# Varying a minibinder against TusB

The target is sulfurtransferase complex subunit TusB, from Halobacteria.

Target sequence: MLYLIDEPMADIGLRTAAGDPEAVVVLLQDGVYLTPEIDADLYAVEKDVAVRGVDLPTEIESVSYDAVVELIVENEVKNFA

Starting minibinder: SLPGISARKLENVKDEKGNEVLAVFNVELDPDLTAKDVVAYVKENVPGIPDSVLKEIEKELEEQMKRGASLVLVVIKRDKKGNYSAQIIRFQ

Predicted structure:
């Protein structure tokens, strides 16, 4: 399942994702400042990262808008953004 | 078509739960584009979408415009029961 995470709802969004063994997490907006410590595939939207000047840790992969659209099309989405 | 809005209509596309993905709208927001303009375009491109879903889209778009969003994605899905839903994801 795909989890879209912004900072305001990040606590509940990440706790929900932690219960999903197949979780894919996309951090967007101010959510790109976060460094989640959950066992999931972690992504951050590259333009949100660039605008904020964030240095992503190695475990978080930068993704384009087009990649996010593909994830949204392919997955059931829980939106915490 | 409206400047700043593009639509990708999809056929026979389903997500991992079997929800139909009907359309994806890429919306570049600006002062001349209103939430009502976007909703009218969605209604034109997704036949059968309920007015209640369109009102939810309009409300969320108005909120994103107040927050200063400049780019949004609107994704229209329909579940196996025929219920429509919309997801609005803001970027930047």
């Amino acid at each position: 399942m795909l989890y879209l995470i912004d900072e305001p709802m990040a606590d509940i969004g990440l706790r929900t994702a932690a219960g999903d063994p197949e979780a894919v997490v996309v951090l967007l907006q101010d959510g790109v400042y976060l460094t989640p410590e959950i066992d999931a595939d972690l992504y951050a939207v590259e333009k949100d990262v660039a605008v904020r000047g964030v240095d992503l840790p190695t475990e978080i992969e930068s993704v384009s808008y087009d990649a996010v659209v593909e994830l949204i099309v392919e997955n059931e989405v829980k939106n915490f953004a | 078509s409206l400047p700043g809005i593009s639509a990708r209509k999809l056929e026979n596309v389903k997500d991992e739960k079997g929800n139909e993905v009907l359309a994806v709208f890429n919306v570049e927001l600006d002062p001349d584009l209103t939430a009502k303009d976007v909703v009218a375009y969605v209604k034109e491109n997704v036949p059968g979408i309920p007015d209640s879903v369109l009102k939810e889209i309009e409300k969320e778009l108005e909120e994103q415009m107040k927050r200063g969003a400049s780019l949004v994605l609107v994704v229209i899905k329909r579940d196996k029961k025929g219920n429509y839903s919309a997801q609005i994801i803001r970027f930047q």

Every structure and outcome here is computed rather than measured, with each effect judged by comparing predicted interfaces.

## 1. K9L

We begin with K9L, and predicted binding is unchanged. The model cannot place the starting design reliably, and the leucine, in the binder's first strand, finds no lasting contact. We keep the starting sequence.

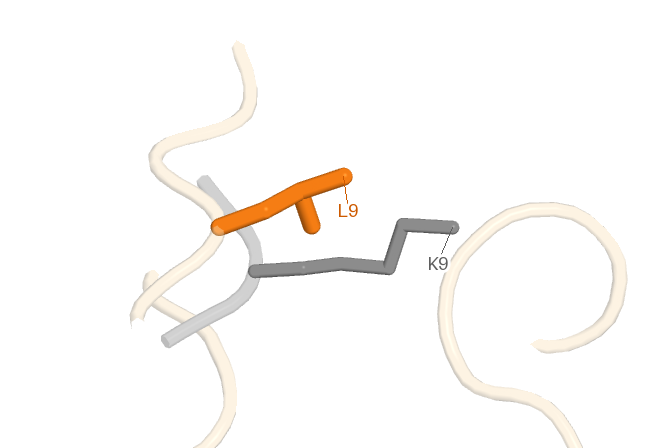
The K9L swap, with the old side chain gray and the new one orange; no target residue (blue in these close-ups) is near enough to draw. Dashes in these pictures mark polar contacts in a single prediction; the text goes by what most predictions agree on, which may be fewer bonds.

## 2. R8E

R8E is computed to be neutral. It reverses a charge in the same strand, but the glutamate settles on no target partner, so the starting design remains the current lead.

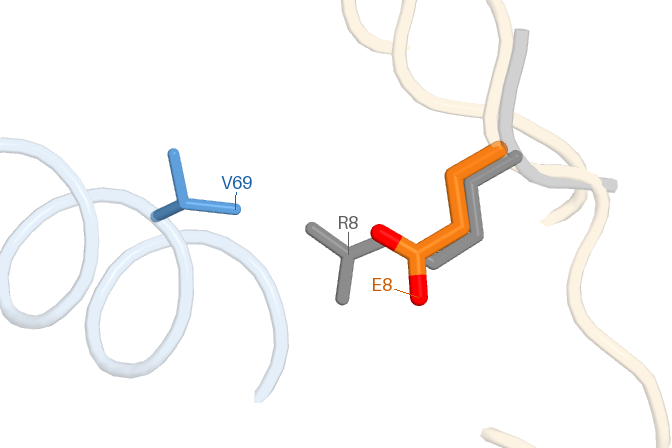
R8E beside target Val69.

## 3. L10Y + L71E

With L10Y + L71E, predicted binding is improved. We now have a pose to read: binder Tyr10, in the first strand, rests on target Val73, while binder Glu71, in the third, lies against target Tyr65. Both partners are helical, and the broad ring of Tyr10 plausibly suits an exposed valine. The swaps arrive together, so neither can claim the credit. Both go into the current lead.

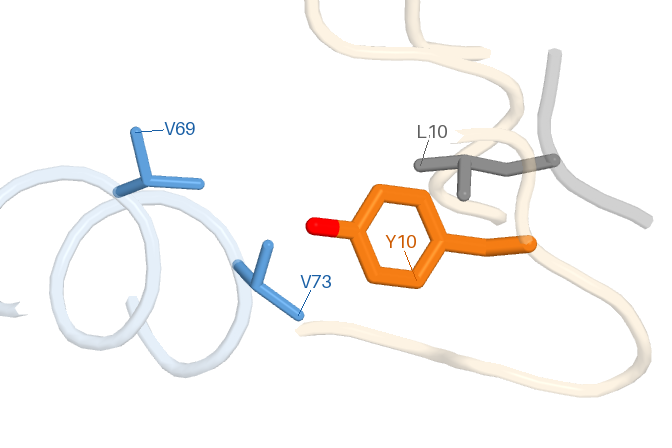
L10Y with target Val69 and Val73.

## 4. R8M + E16N

R8M + E16N leaves predicted binding about the same. Binder position 8 trades a salt bridge with target Asp66 for packing on target Val69. In a binder loop, Asn16 keeps the backbone hydrogen bond to target Glu74 and adds a bond to Asn75, but drops the one to Met1. Binder Lys17 loses its salt bridge, while binder Ile89 reaches target Ile72. Gains and losses may cancel, and we keep neither swap.

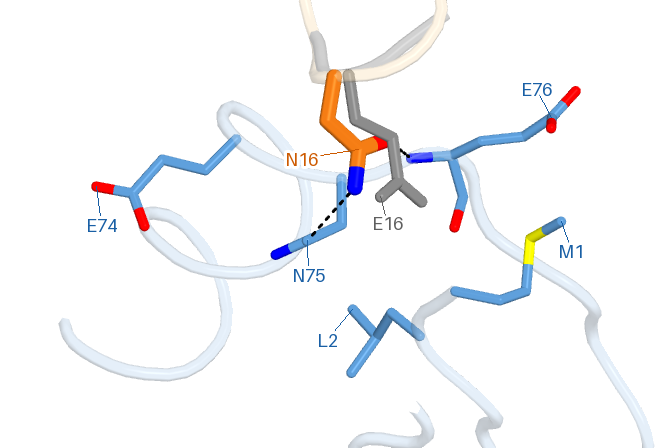
E16N with target Met1, Leu2, Glu74, Asn75 and Glu76.

## 5. K17D

Predicted binding is weaker with K17D. The binder's loop lysine lies against target Glu76 and forms a salt bridge with it; aspartate holds no steady contact. A short acid is probably a poor partner for another acid. Binder Glu16 also lets go of the target Met1 backbone. Lys17 stays.

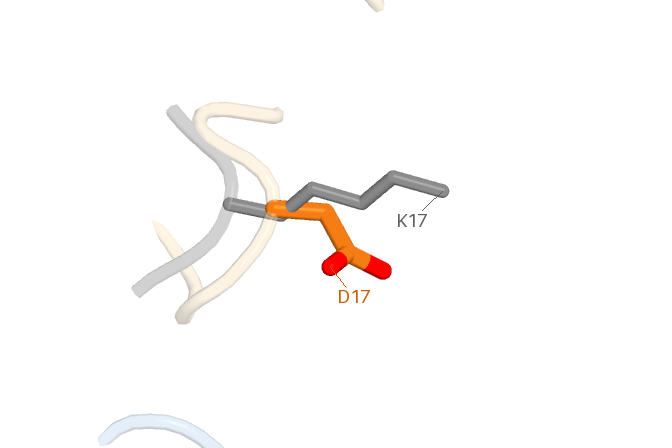
K17D, with the old binder laid onto the new pose and no target residue near enough to draw.

## 6. E16K

E16K makes no real difference to predicted binding. Lysine removes a like-charge encounter with target Glu22 and keeps the backbone bond to Glu74, but gives up the glutamate's contacts with Met1, Asn75 and Glu76. Binder Ile89 picks up target Ile72, perhaps compensating. The current lead stands.

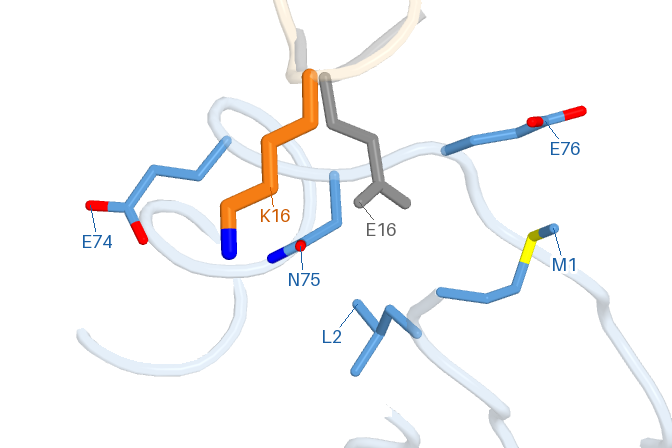
E16K with target Met1, Leu2, Glu74, Asn75 and Glu76.

## 7. E16S

E16S is also computed to be neutral. Little serine loses the glutamate's packing, yet still bonds to the backbone of target Glu74 and Glu76. In this version of the binder, the loop's main chain may matter more than which polar side chain it carries. We keep glutamate.

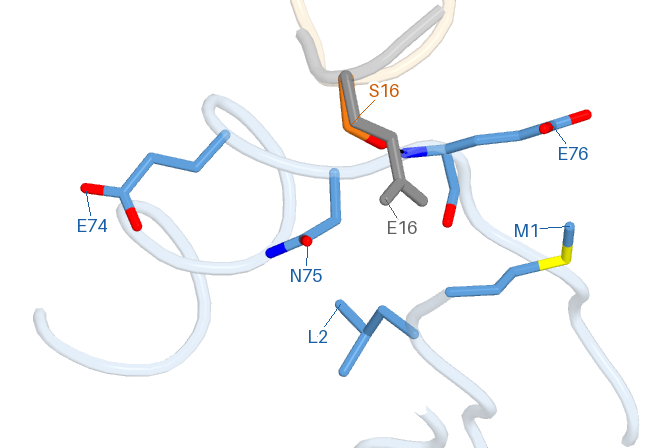
E16S with target Met1, Leu2, Glu74, Asn75 and Glu76.

## 8. K77R

K77R is computed to be favorable. In the binder's third strand, lysine bonds to the backbone of target Ile72 and Asn75, whereas arginine bonds only to Ile72, so that contact alone does not explain the gain.

Look instead at the binder's fourth strand. Ile89 and Phe91 now pack on target Ile72, and Gln92 hydrogen-bonds to target Asp48. Meanwhile, binder Glu71 leaves target Tyr65, and binder Glu16 loses both its bond to the target Glu76 backbone and its proximity to Glu22. Arginine may favor a subtly different seating. This variant becomes the current lead.

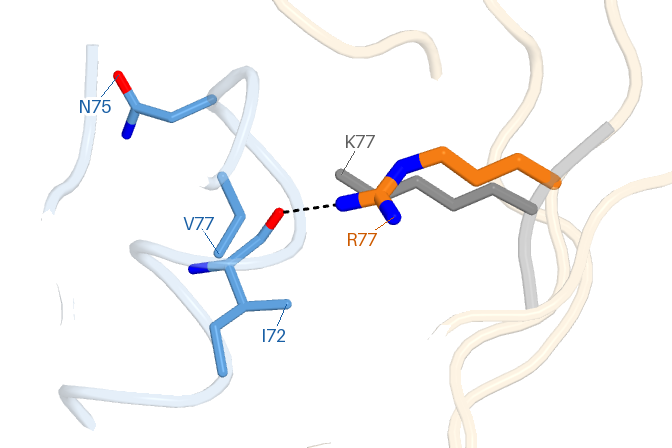
K77R with target Ile72, Asn75 and Val77.

## 9. E16K

We return to E16K, now alongside Arg77, and predicted binding is reduced. Lysine removes a like-charge pairing with target Glu76 and adds a hydrogen bond to Asn75. Farther away, however, binder Arg8 slips off target Val69, and binder Val75 off target Ile72. That lost packing may be the cost. A swap that is neutral in one background need not be neutral in another, and Glu16 stays.

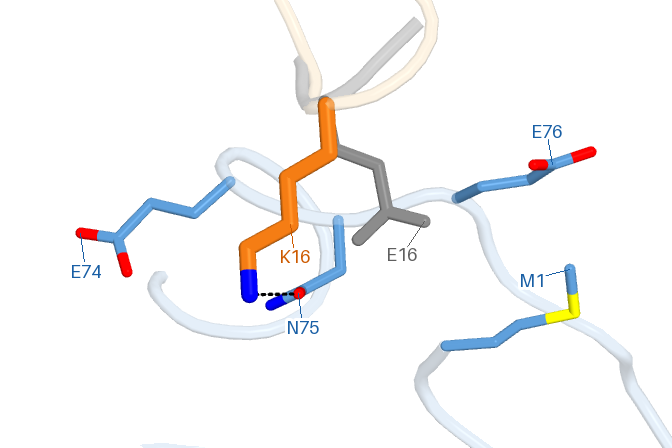
E16K with target Met1, Glu74, Asn75 and Glu76.

## 10. K9L

With K9L in the current lead, the binder is far less likely to bind, by the model. Neither lysine nor leucine makes steady contact, so the effect is presumably indirect. Binder Glu16 regains a bond to the target Glu76 backbone, but binder Phe91 leaves target Ile72, and binder Gln92 leaves target Asp48. We retain Lys9.

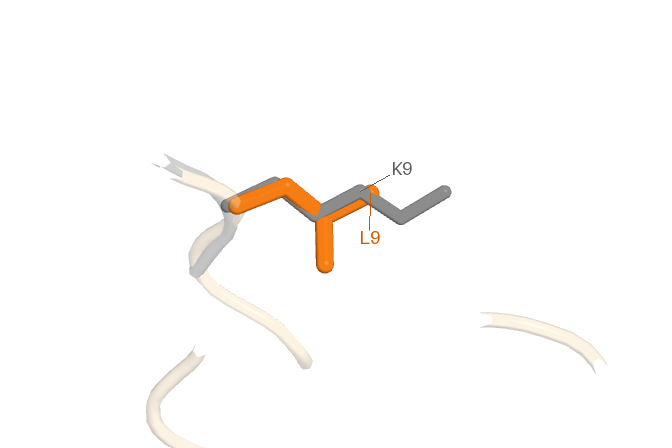
K9L, with no target residue near enough to draw.

## 11. R67Q

R67Q is computed to be unfavorable. The arginine, in the binder's second helix, only grazes target Ala81, and glutamine makes no lasting contact. So faint a touch hardly explains the result, though positive charge may help near an acidic target. Arg67 remains.

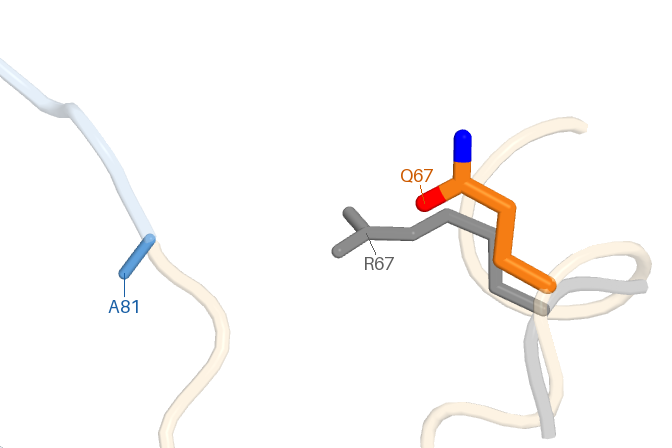
R67Q beside target Ala81.

## 12. E16I

For E16I, predicted binding is much weaker. Binder Glu16 bonds to the target Glu74 backbone and lies against Asn75 and Glu76; with isoleucine, the model no longer finds a reliable pose. Unlike the polar replacements, this one is greasy and branches next to the backbone, which may suit neither the loop's shape nor its polar surroundings. We discard it.

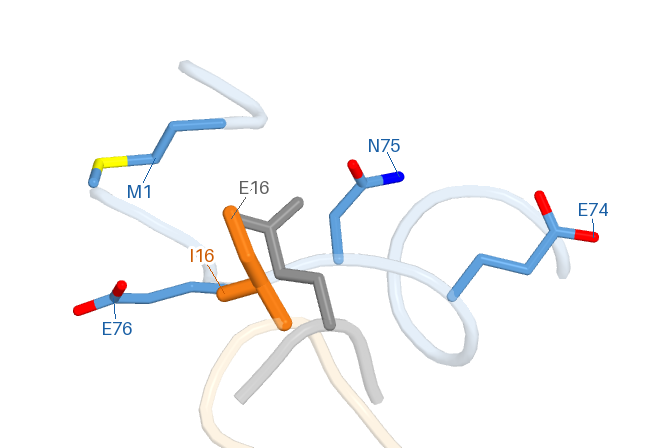
E16I laid onto the earlier design's pose, with target Met1, Glu74, Asn75 and Glu76.

## 13. R90W

R90W sharply reduces predicted binding. This fourth-strand arginine merely brushes target Leu28, Gln29 and Ala81, yet with tryptophan the placement becomes uncertain. The rigid ring may not fit, or the charge may be missed; the light contacts cannot tell us. Arg90 stays.

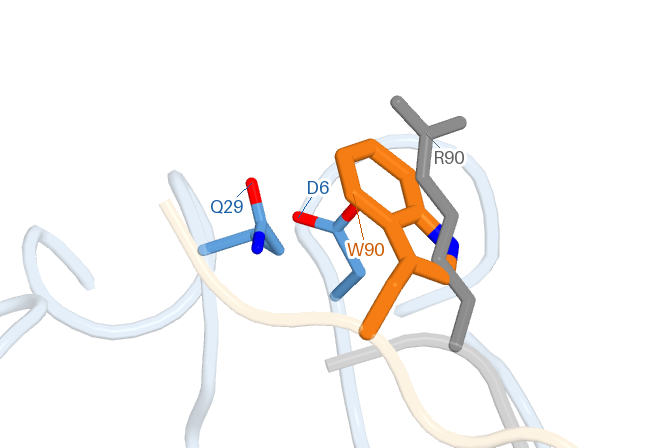
R90W with target Asp6 and Gln29.

## 14. R8P + F91Y

R8P + F91Y is computed to be strongly unfavorable, leaving no dependable pose. In the current lead, binder Arg8 pairs with target Asp66 and packs on Val69. Binder Phe91 makes a backbone hydrogen bond to target Tyr65 and packs on Tyr65, Val68 and Ile72. Proline could disrupt the first strand, and tyrosine could push a hydroxyl into a hydrophobic patch. We cannot separate these effects, and keep neither swap.

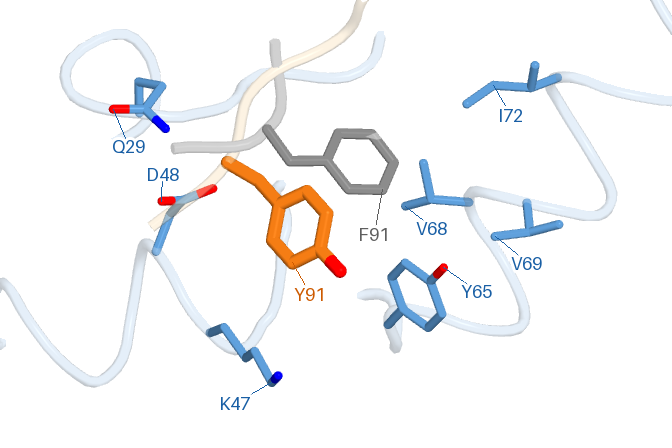
F91Y with target Gln29, Lys47, Asp48, Tyr65, Val68, Val69 and Ile72.

## 15. L73I

Predicted binding falls steeply with L73I. Binder Leu73, in the third strand, sits in only light contact with target Val69 and Ile72, but its isomer leaves the complex without a clear pose. Moving the branch toward the backbone may disturb packing within the binder or against the helix. We keep leucine.

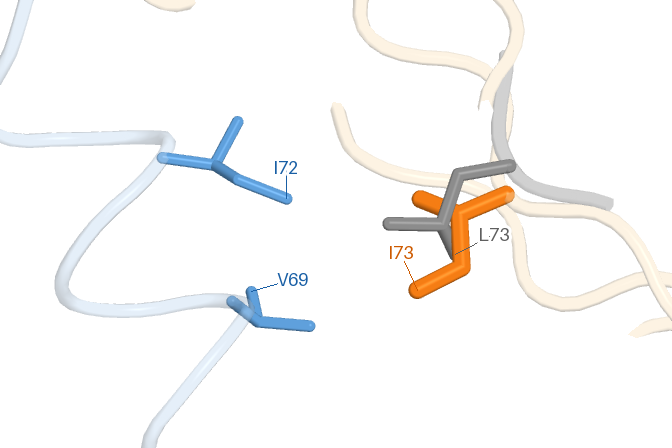
L73I with target Val69 and Ile72.

## 16. F91L

With F91L, predicted binding is much stronger. Binder Leu91 still packs on target Tyr65, but lacks phenylalanine's backbone hydrogen bond and its packing on Val68 and Ile72. At the loop, binder Glu16 exchanges its like-charge encounter with target Glu76 for a bond to that residue's backbone.

So position 91 touches less, and the variant does better. Perhaps the smaller side chain lets the whole binder settle more comfortably. This is now the current lead.

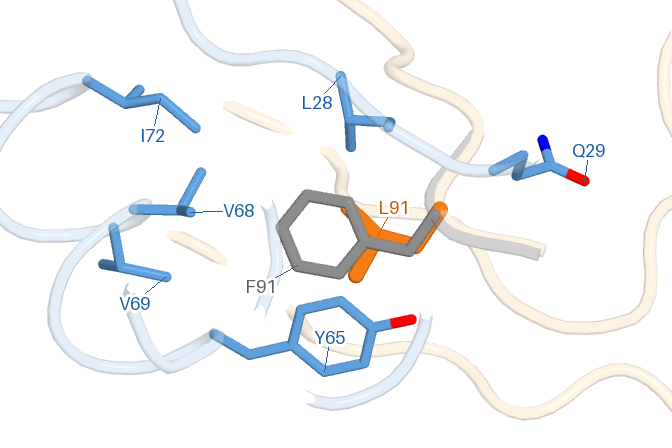
F91L with target Leu28, Gln29, Tyr65, Val68, Val69 and Ile72.

## 17. V21I

V21I makes the binder much less likely to bind, by the model. Valine and isoleucine both pack on target Val73 from the binder's second strand, so the contacts offer no explanation. The extra carbon may crowd a snug site. Val21 stays.

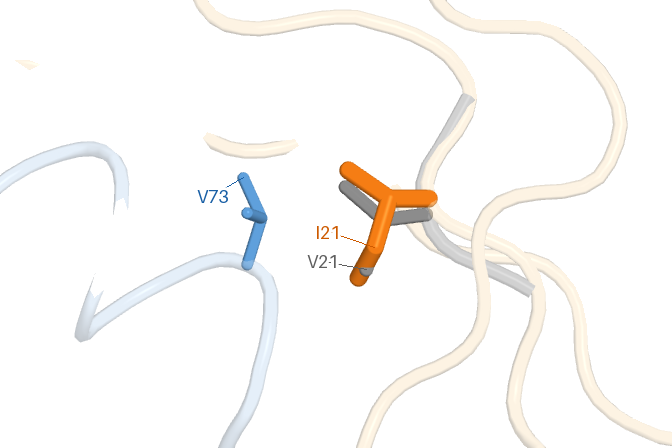
V21I beside target Val73.

## 18. Q87Y

Q87Y greatly weakens predicted binding. From the binder's fourth strand, glutamine both packs on target Val77 and hydrogen-bonds to its backbone. Tyrosine keeps only the packing, and binder Glu16 loses its backbone bond to target Glu74. An amide seems better suited to this target strand than a bulky ring, so we retain Gln87.

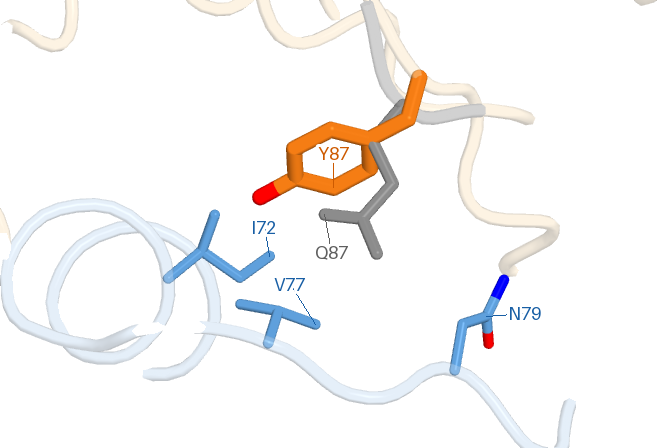
Q87Y with target Ile72, Val77 and Asn79.

## 19. R8S

R8S is computed to be unfavorable. Binder Arg8 supplies a salt bridge to target Asp66 and packing on Val69; serine supplies neither. Since the earlier methionine variant reaches Val69 and holds level, albeit with a second swap, length may matter as well as charge. Arg8 stays.

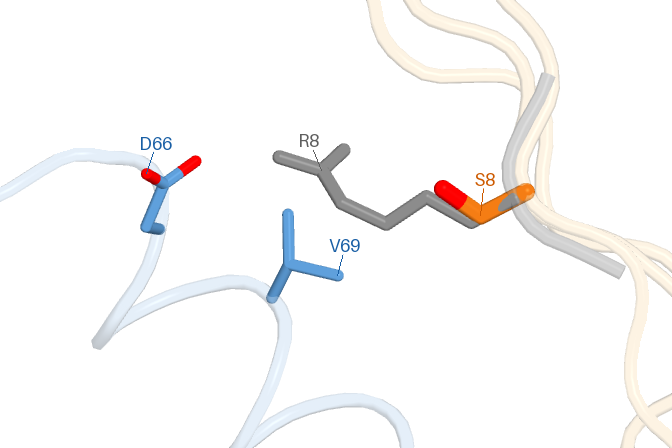
R8S with target Asp66 and Val69.

## What the predictions favor

The best design carries L10Y + L71E + K77R + F91L. It has a confidently modelled interface and far stronger predicted binding than the start.

Final sequence: SLPGISARKYENVKDEKGNEVLAVFNVELDPDLTAKDVVAYVKENVPGIPDSVLKEIEKELEEQMKRGASEVLVVIRRDKKGNYSAQIIRLQ

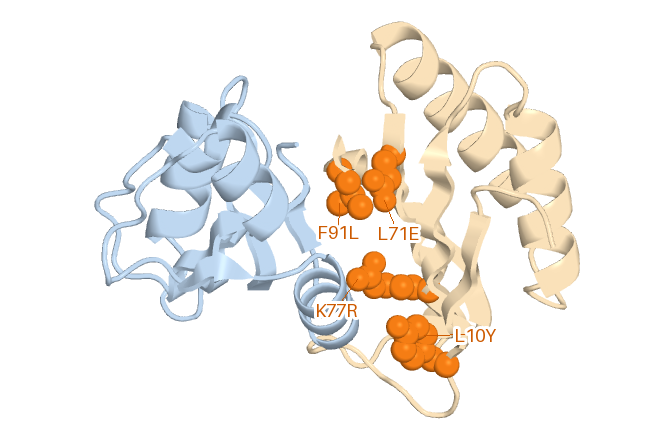
The final complex, with the target pale blue, the binder pale orange and side chains that differ from the start as orange spheres.

The predictions favor closely fitted hydrophobic cover for the target's helix. Binder Leu91 meets target Tyr65, Val24 and Leu73 meet Val69, Val75 and Ile89 meet Ile72, and Tyr10 and Val21 meet Val73. Size and shape both count: leucine is preferred to phenylalanine at 91 and to isoleucine at 73, and valine to isoleucine at 21.

Around that patch, they favor long, positive side chains facing acids, with binder Arg8 at target Asp66 and binder Lys17 at target Glu76. The target's backbone takes hydrogen bonds from binder Glu16, Arg77 and Gln87, so those positions suit polar residues. Binder Gln92 bonds to target Asp48 and Tyr65, and the backbone of binder Ile88 to target Asn79.

The model argues against an acid at binder position 17, a short side chain at 8, isoleucine at 16 and large rings at 87 or 90. It also favors keeping binder Lys9, Arg67 and Arg90, although they have little or no contact with the target.